Target, a DUF1488 domain-containing protein from Bradyrhizobium: MALEQACFTSFEYDRMIVRFSMRDGAKVIPCAISTSAMDELEGAGRAASSEREAQFMRLRARVEARAAVKYMAGEFEGVPAGIILRSIDFRKPK

Starting nanobody (VHH): EVQLVESGGGLVQTGDSLRLSCAASGSDHEFEVMAWFRQAPGKQRELVARVRKDGSTYYADFAKVRFTISRDTAKQTVYLQMSSLRPEDTAVYYCAVIEDRELYWGQGTQVTVSS

Predicted starting complex, target first:
Amino acid sequence: MALEQACFTSFEYDRMIVRFSMRDGAKVIPCAISTSAMDELEGAGRAASSEREAQFMRLRARVEARAAVKYMAGEFEGVPAGIILRSIDFRKPK
Amino acid sequence: EVQLVESGGGLVQTGDSLRLSCAASGSDHEFEVMAWFRQAPGKQRELVARVRKDGSTYYADFAKVRFTISRDTAKQTVYLQMSSLRPEDTAVYYCAVIEDRELYWGQGTQVTVSS
Repeated sequence: MALEQACFTSFEYDRMIVRFSMRDGAKVIPCAISTSAMDELEGAGRAASSEREAQFMRLRARVEARAAVKYMAGEFEGVPAGIILRSIDFRKPK
Repeated sequence: EVQLVESGGGLVQTGDSLRLSCAASGSDHEFEVMAWFRQAPGKQRELVARVRKDGSTYYADFAKVRFTISRDTAKQTVYLQMSSLRPEDTAVYYCAVIEDRELYWGQGTQVTVSS
């Protein structure tokens, strides 16, 4: 579905992020999620670098859902402008 | 529970105008965002327009000249005014809202534009 097709792009060790893309129709939206956010979501400690793609795929539905909300709300950041997810994005608001 | 009901779709001719409405219920608070998406046959769903509770708007490139989104906060209703309709605008149009970091979707209303 649109805004839900999170596609793994790469793991960037130097930045400790996973890059992925989302689609809005034909438009490709650049996205990233911190490895800290993924580890916190799984709750099983720090995943090995070699397992980051598999970890992303296990979390894909939750990552998609949160990225879609930020995209729809217009919460863009980075260069190029896109969606960046961090631990705070998955913690319950108070 | 948030519920969304779209209305206003139908069969129109190229060049016609059409106004879609979506009534939202099930929340005591203003929705953070209300939006319209569309899905044409064989294509992925795409954002048409969204409006935040502060009134700011965003439009996809294909929509920004011909479509206008607006919301009525008192009625919890979002509208899409579509002008100069073209056959490529034929799609199911979906209402969507954000509440509490959750997306909610309507069931969709069909818009068919004949040449």

The site centres on a target helix bearing R66, A68, V69, M72 and A73, flanked by D24 to K27 and D89 to R91. Numbering runs sequentially along each chain, without an antibody scheme. All structures and effects described here are computational predictions, not measurements. Each mutant is compared with the parent sequence, the best design up to that point.

## Mutant 1

Changing R to H at position 50 and R to K at position 52 makes the modelled interaction much weaker. In the parent sequence, these CDR2 arginines hydrogen-bond to the backbone of target M72 and A73, respectively. The mutant has no reliable pose. Shorter side chains may fail to reach the helix end, but the edits cannot be separated here.

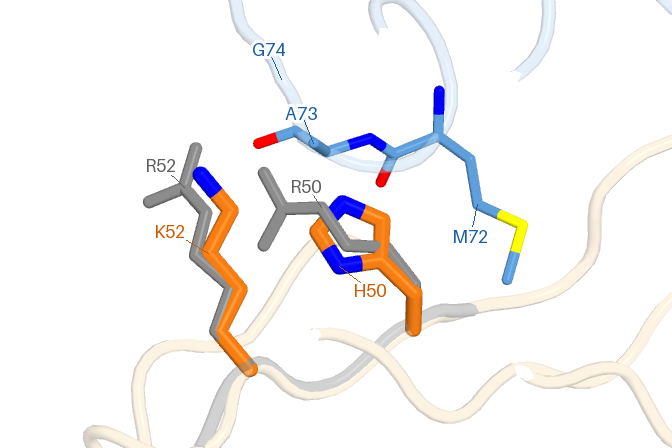
R to H at 50 and R to K at 52, overlaid on the earlier pose near M72, A73 and G74, with old side chains gray, new ones orange and target residues blue. Dashes in these pictures mark polar contacts in a single prediction; a bond that most other predictions lack is treated as absent in the text.

## Mutant 2

R to Y at position 52 is expected to reduce affinity sharply. No dependable complex emerges, possibly because a rigid, neutral ring cannot reproduce arginine's hydrogen bond to the target A73 backbone.

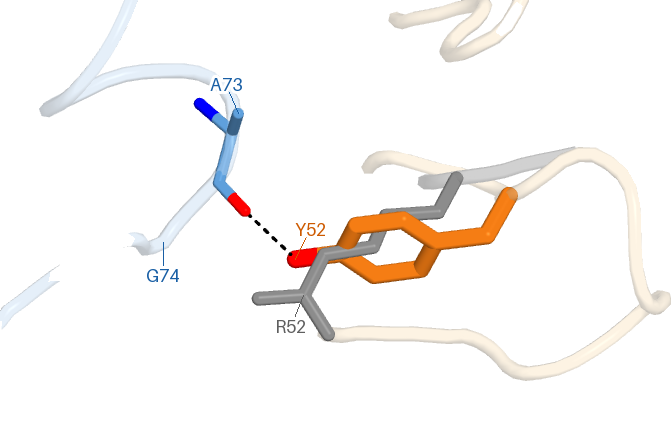
R to Y at 52, with target A73 and G74.

## Mutant 3

With A to L at position 35, in CDR1, the modelled interaction gets weaker. Alanine rests against target M72, and leucine may crowd it, although the mutant's placement is too uncertain to show this.

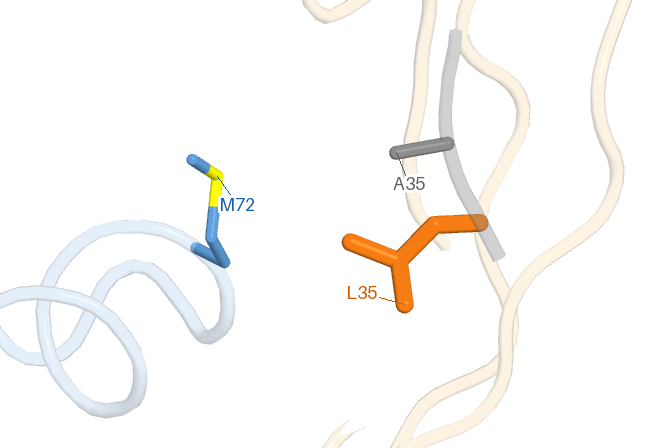
A to L at 35, with target M72.

## Mutant 4

Two CDR3 edits, I to Y at position 98 and E to H at position 102, greatly weaken the modelled interaction. I98 lies against target V69 and M72, while E102 only grazes V69. Tyrosine may be too bulky here, but without a reliable pose neither edit can be singled out.

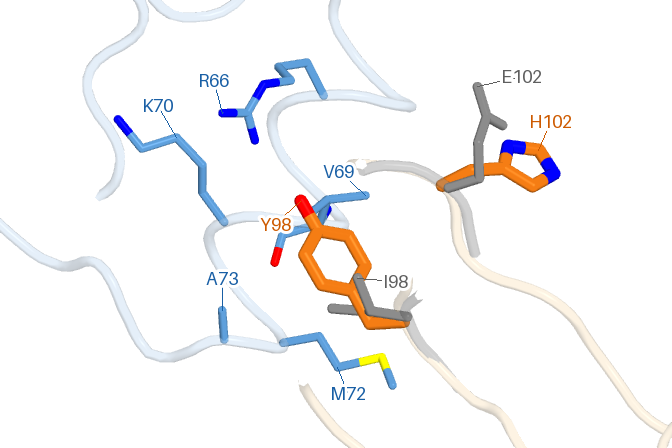
I to Y at 98 and E to H at 102, overlaid on the earlier pose near target R66, V69, K70, M72 and A73.

## Mutant 5

Y to W at position 58, in CDR2, is expected to enhance affinity. Tyrosine's hydrogen bond to target K27 gives way to a glancing contact, while framework L47 gains packing against target Y71. The benefit may be indirect, since tryptophan's own contacts do not explain it. The edit is carried forward.

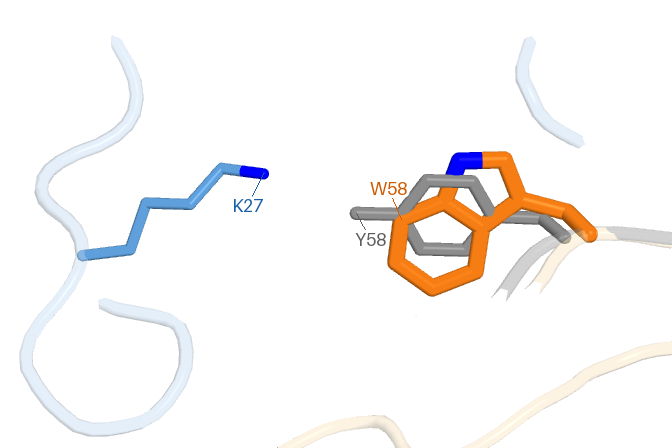
Y to W at 58, with target K27.

## Mutant 6

The modelled interaction gets stronger with E to D at position 32 and R to K at position 52. CDR1 position 32 has no lasting target contact either way, and K52 keeps the hydrogen bond to the A73 backbone. Binder A35 and A96 lose contact with target M72, leaving the gain unexplained. Both edits are retained, and lysine's acceptability here suggests that H50 was the liability in mutant 1.

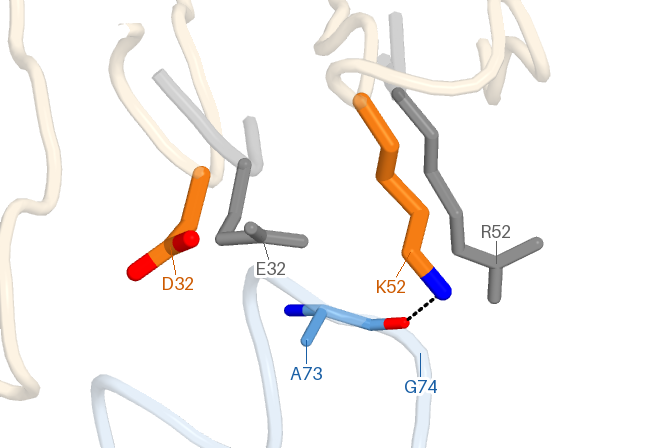
R to K at 52 and E to D at 32, with target A73 and G74.

## Mutant 7

V to A at position 33 and L to Y at position 103 are together expected to reduce affinity greatly. V33 in CDR1 contacts target A73, and L103 in CDR3 contacts M72. The mutant cannot be placed reliably; lost packing at 33, crowding at 103 or both could be responsible.

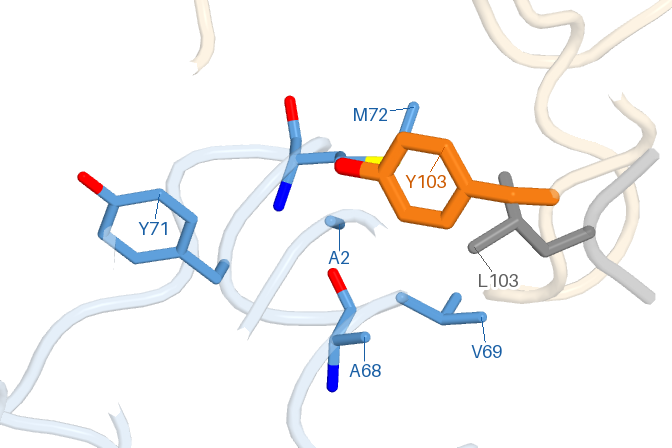
L to Y at 103, overlaid on the earlier pose near target A2, A68, V69, Y71 and M72.

## Mutant 8

Combining W to K at position 58 with I to Y at position 98 weakens the modelled interaction. K58 forms a salt bridge with target D24 and touches Y71. Y98 keeps V69, gives up M72, and reaches A73 and E75, hydrogen-bonding to the latter. However, the binder shifts, and framework F37 loses target A2 and M72, while Q44 loses E4. The new polar contacts apparently do not repay the lost packing.

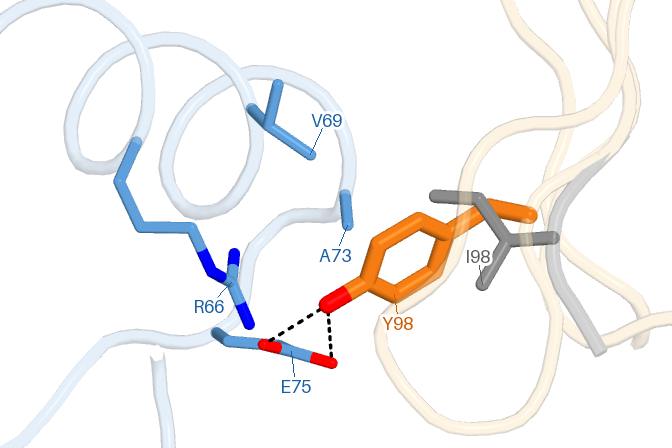
I to Y at 98, with the old binder overlaid on the new pose near target R66, V69, A73 and E75.

## Mutant 9

A large drop in affinity is expected from R to E at position 50. Arginine lies against target M72 and hydrogen-bonds to its backbone, whereas the mutant finds no dependable pose. Glutamate is shorter and cannot donate that bond, and its charge probably suits the carbonyl-rich helix end poorly.

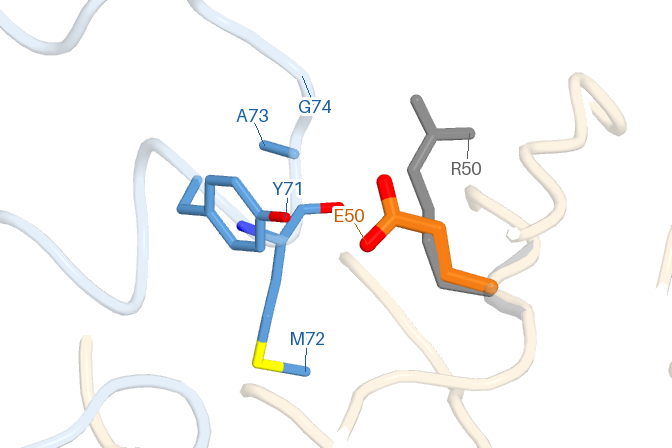
R to E at 50, overlaid on the earlier pose near target Y71, M72, A73 and G74.

## Mutant 10

R to Y at position 101, in CDR3, gives a weaker modelled interaction. Tyrosine removes a like-charge pairing with target R66, hydrogen-bonds to it and still touches P93. Yet arginine's hydrogen bonds to the target D89 and R91 backbone disappear, and these seem to outweigh any repulsion.

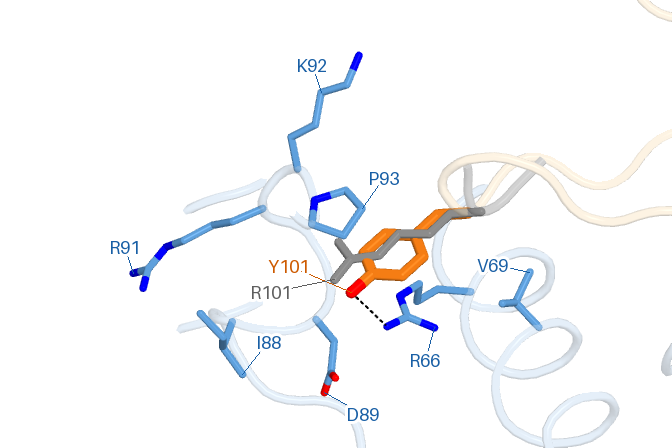
R to Y at 101, with target R66, V69, I88, D89 and R91 to P93.

## Mutant 11

I to V at position 98 leaves the modelled interaction essentially unchanged. Valine covers the same target residues, V69 and M72, so a smaller branched side chain appears sufficient, although binder R101 loses contact with P93. The parent sequence keeps isoleucine.

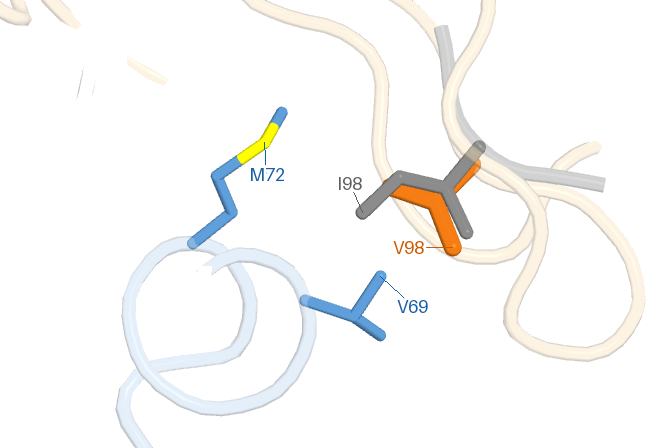
I to V at 98, with target V69 and M72.

## Mutant 12

W to G at position 58, paired with I to L at position 98, is expected to reduce affinity. Neither residue at 58 holds a steady target contact, and L98 adds A73 to V69 and M72. Among other rearrangements, binder R50 loses its hydrogen bond to the M72 backbone. That loss may matter, but either edit could cause it.

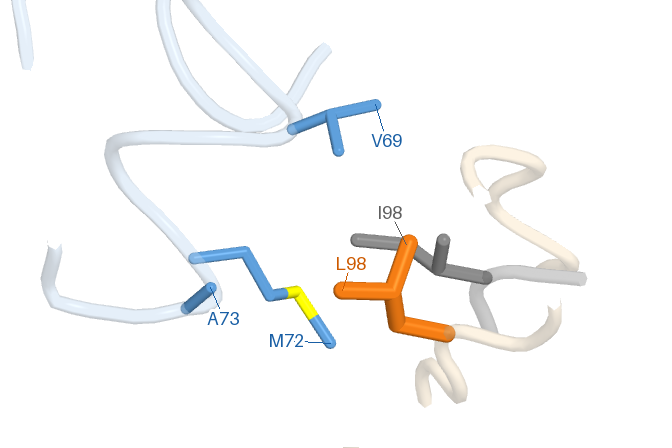
I to L at 98, with target V69, M72 and A73.

## Mutant 13

With V to T at position 97 and L to I at position 103, the modelled interaction gets stronger. T97, in CDR3, only brushes target M72, while I103 extends packing from M72 to A68 and V69. Binder A35 and A96 regain M72, although framework R45 loses its backbone hydrogen bond with target G25. A closer fit around the helix may explain the pair's gain, and both edits are retained.

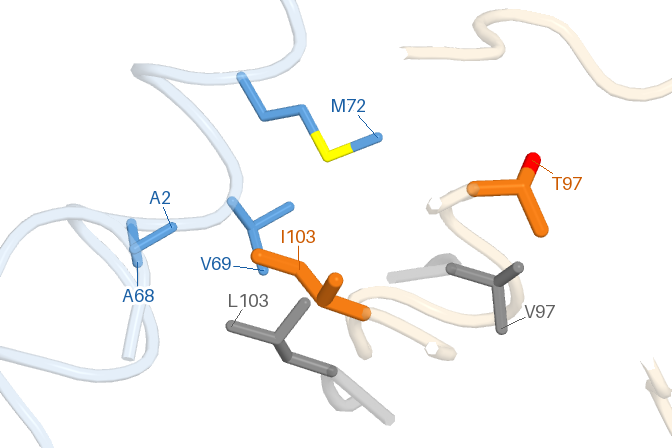
L to I at 103 and V to T at 97, with target A2, A68, V69 and M72.

## Mutant 14

A to L at position 35 plus R to Y at position 101 makes the modelled interaction far weaker. L35 scarcely meets target M72, and Y101 lacks arginine's hydrogen bonds to the I88, D89 and R91 backbone. The binder shifts, breaking the bonds from L47 to target D24 and from K52 to A73. Each edit was also unfavorable alone.

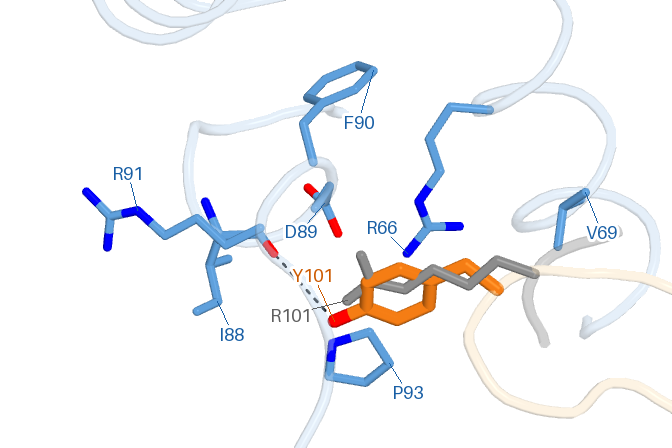
R to Y at 101, with target R66, V69, I88 to R91 and P93.

## Mutant 15

Affinity is expected to fall steeply with R to S at position 50 and A to P at position 96. R50 contacts target A73, and A96 in CDR3 contacts M72. No reliable pose remains. Serine may be too short, and proline may distort the base of CDR3.

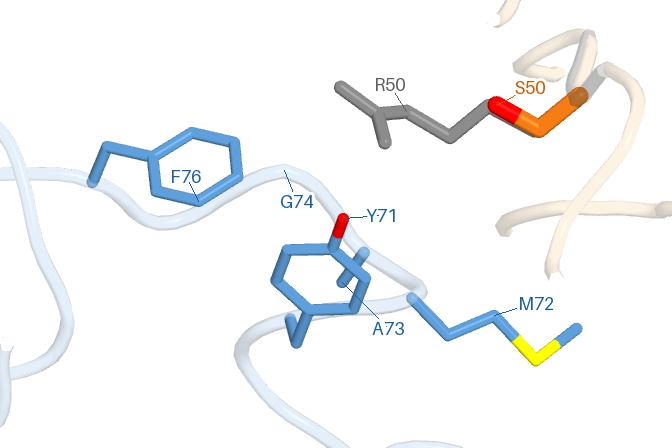
R to S at 50, overlaid on the earlier pose near target Y71 to G74 and F76.

## Mutant 16

A to Y at position 35 and R to S at position 101 severely weaken the modelled interaction. The placement is uncertain, but tyrosine plausibly crowds target M72, while serine is probably too short to replace arginine's bonds to the I88, D89 and R91 backbone.

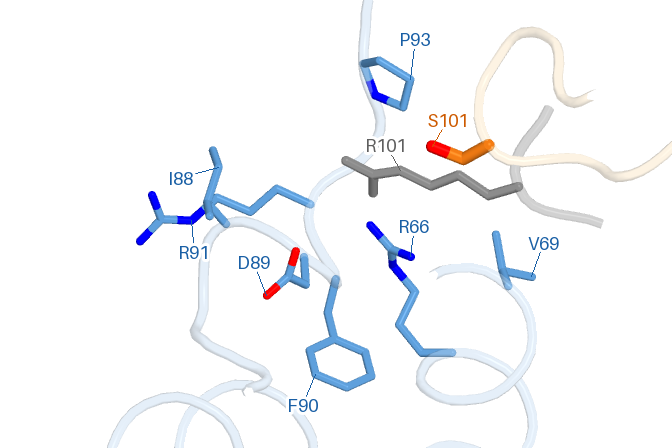
R to S at 101, with target R66, V69, I88 to R91 and P93.

## Mutant 17

The modelled interaction gets much weaker after T to S at position 97 and I to Y at position 98. T97 is marginal to the interface, whereas I98 covers target V69, M72 and A73. No dependable pose is found. Every mutant carrying Y98 fares poorly, which points to its bulk, though it is never tested alone.

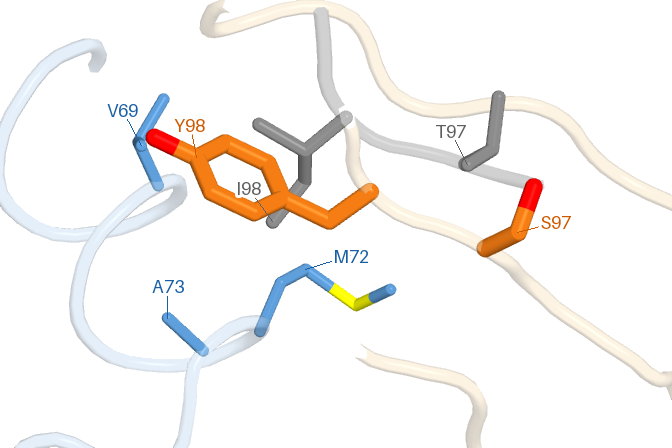
I to Y at 98 and T to S at 97, with target V69, M72 and A73.

## Mutant 18

I to E at position 103 is expected to enhance affinity. Glutamate gives up target A68 but keeps V69 and M72, adds M1 and A2, and hydrogen-bonds to the A2 backbone. Framework W105 gains M1 and R45 recovers its bond with G25, while A35 loses M72. Glutamate's carbon chain probably preserves packing while its carboxylate engages the target's N-terminal segment. The edit is retained.

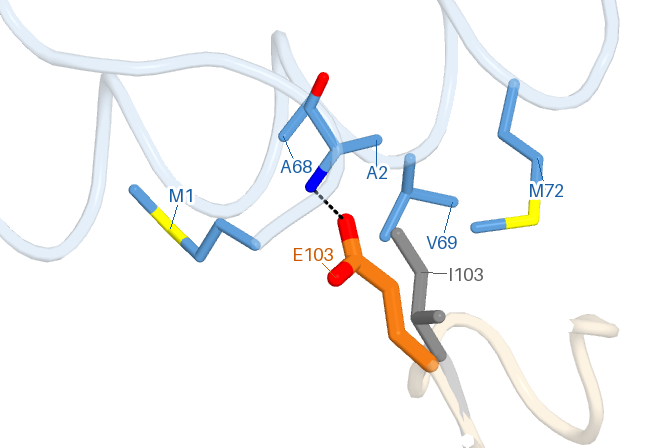
I to E at 103, with target M1, A2, A68, V69 and M72.

## Final design

The best design overall is mutant 18: EVQLVESGGGLVQTGDSLRLSCAASGSDHEFDVMAWFRQAPGKQRELVARVKKDGSTWYADFAKVRFTISRDTAKQTVYLQMSSLRPEDTAVYYCATIEDREEYWGQGTQVTVSS

It carries D32, K52, W58, T97 and E103. Its modelled interaction is far stronger than the starting nanobody's, and its pose is confidently predicted.

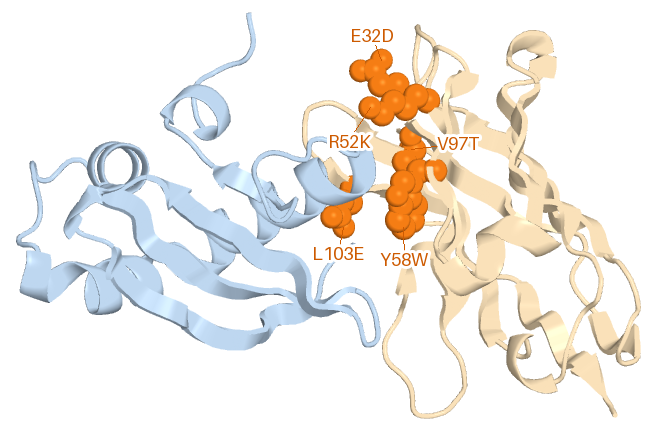
The final complex, with the target pale blue, the binder pale orange and side chains that differ from the start as orange spheres.

The predictions favor a snug surface around target V69 and M72, supplied by binder F37, A96, W105 and a branched aliphatic residue, I or V, at 98. They also favor long, positive hydrogen-bond donors aimed at exposed target backbone: R50 and K52 at the helix end, and R101 at I88, D89 and R91, despite nearby R66. Framework R45 and L47 hold target G25 and D24. Glutamate is preferred at 103, where it reaches the N-terminal backbone, and tryptophan at 58, apparently for indirect reasons.

The predictions disfavor enlarging A35, replacing R50 or R101, and placing tyrosine at 52 or, on evidence from paired edits only, at 98 or 103. New polar contacts appear unhelpful when they come at the cost of packing around target M72.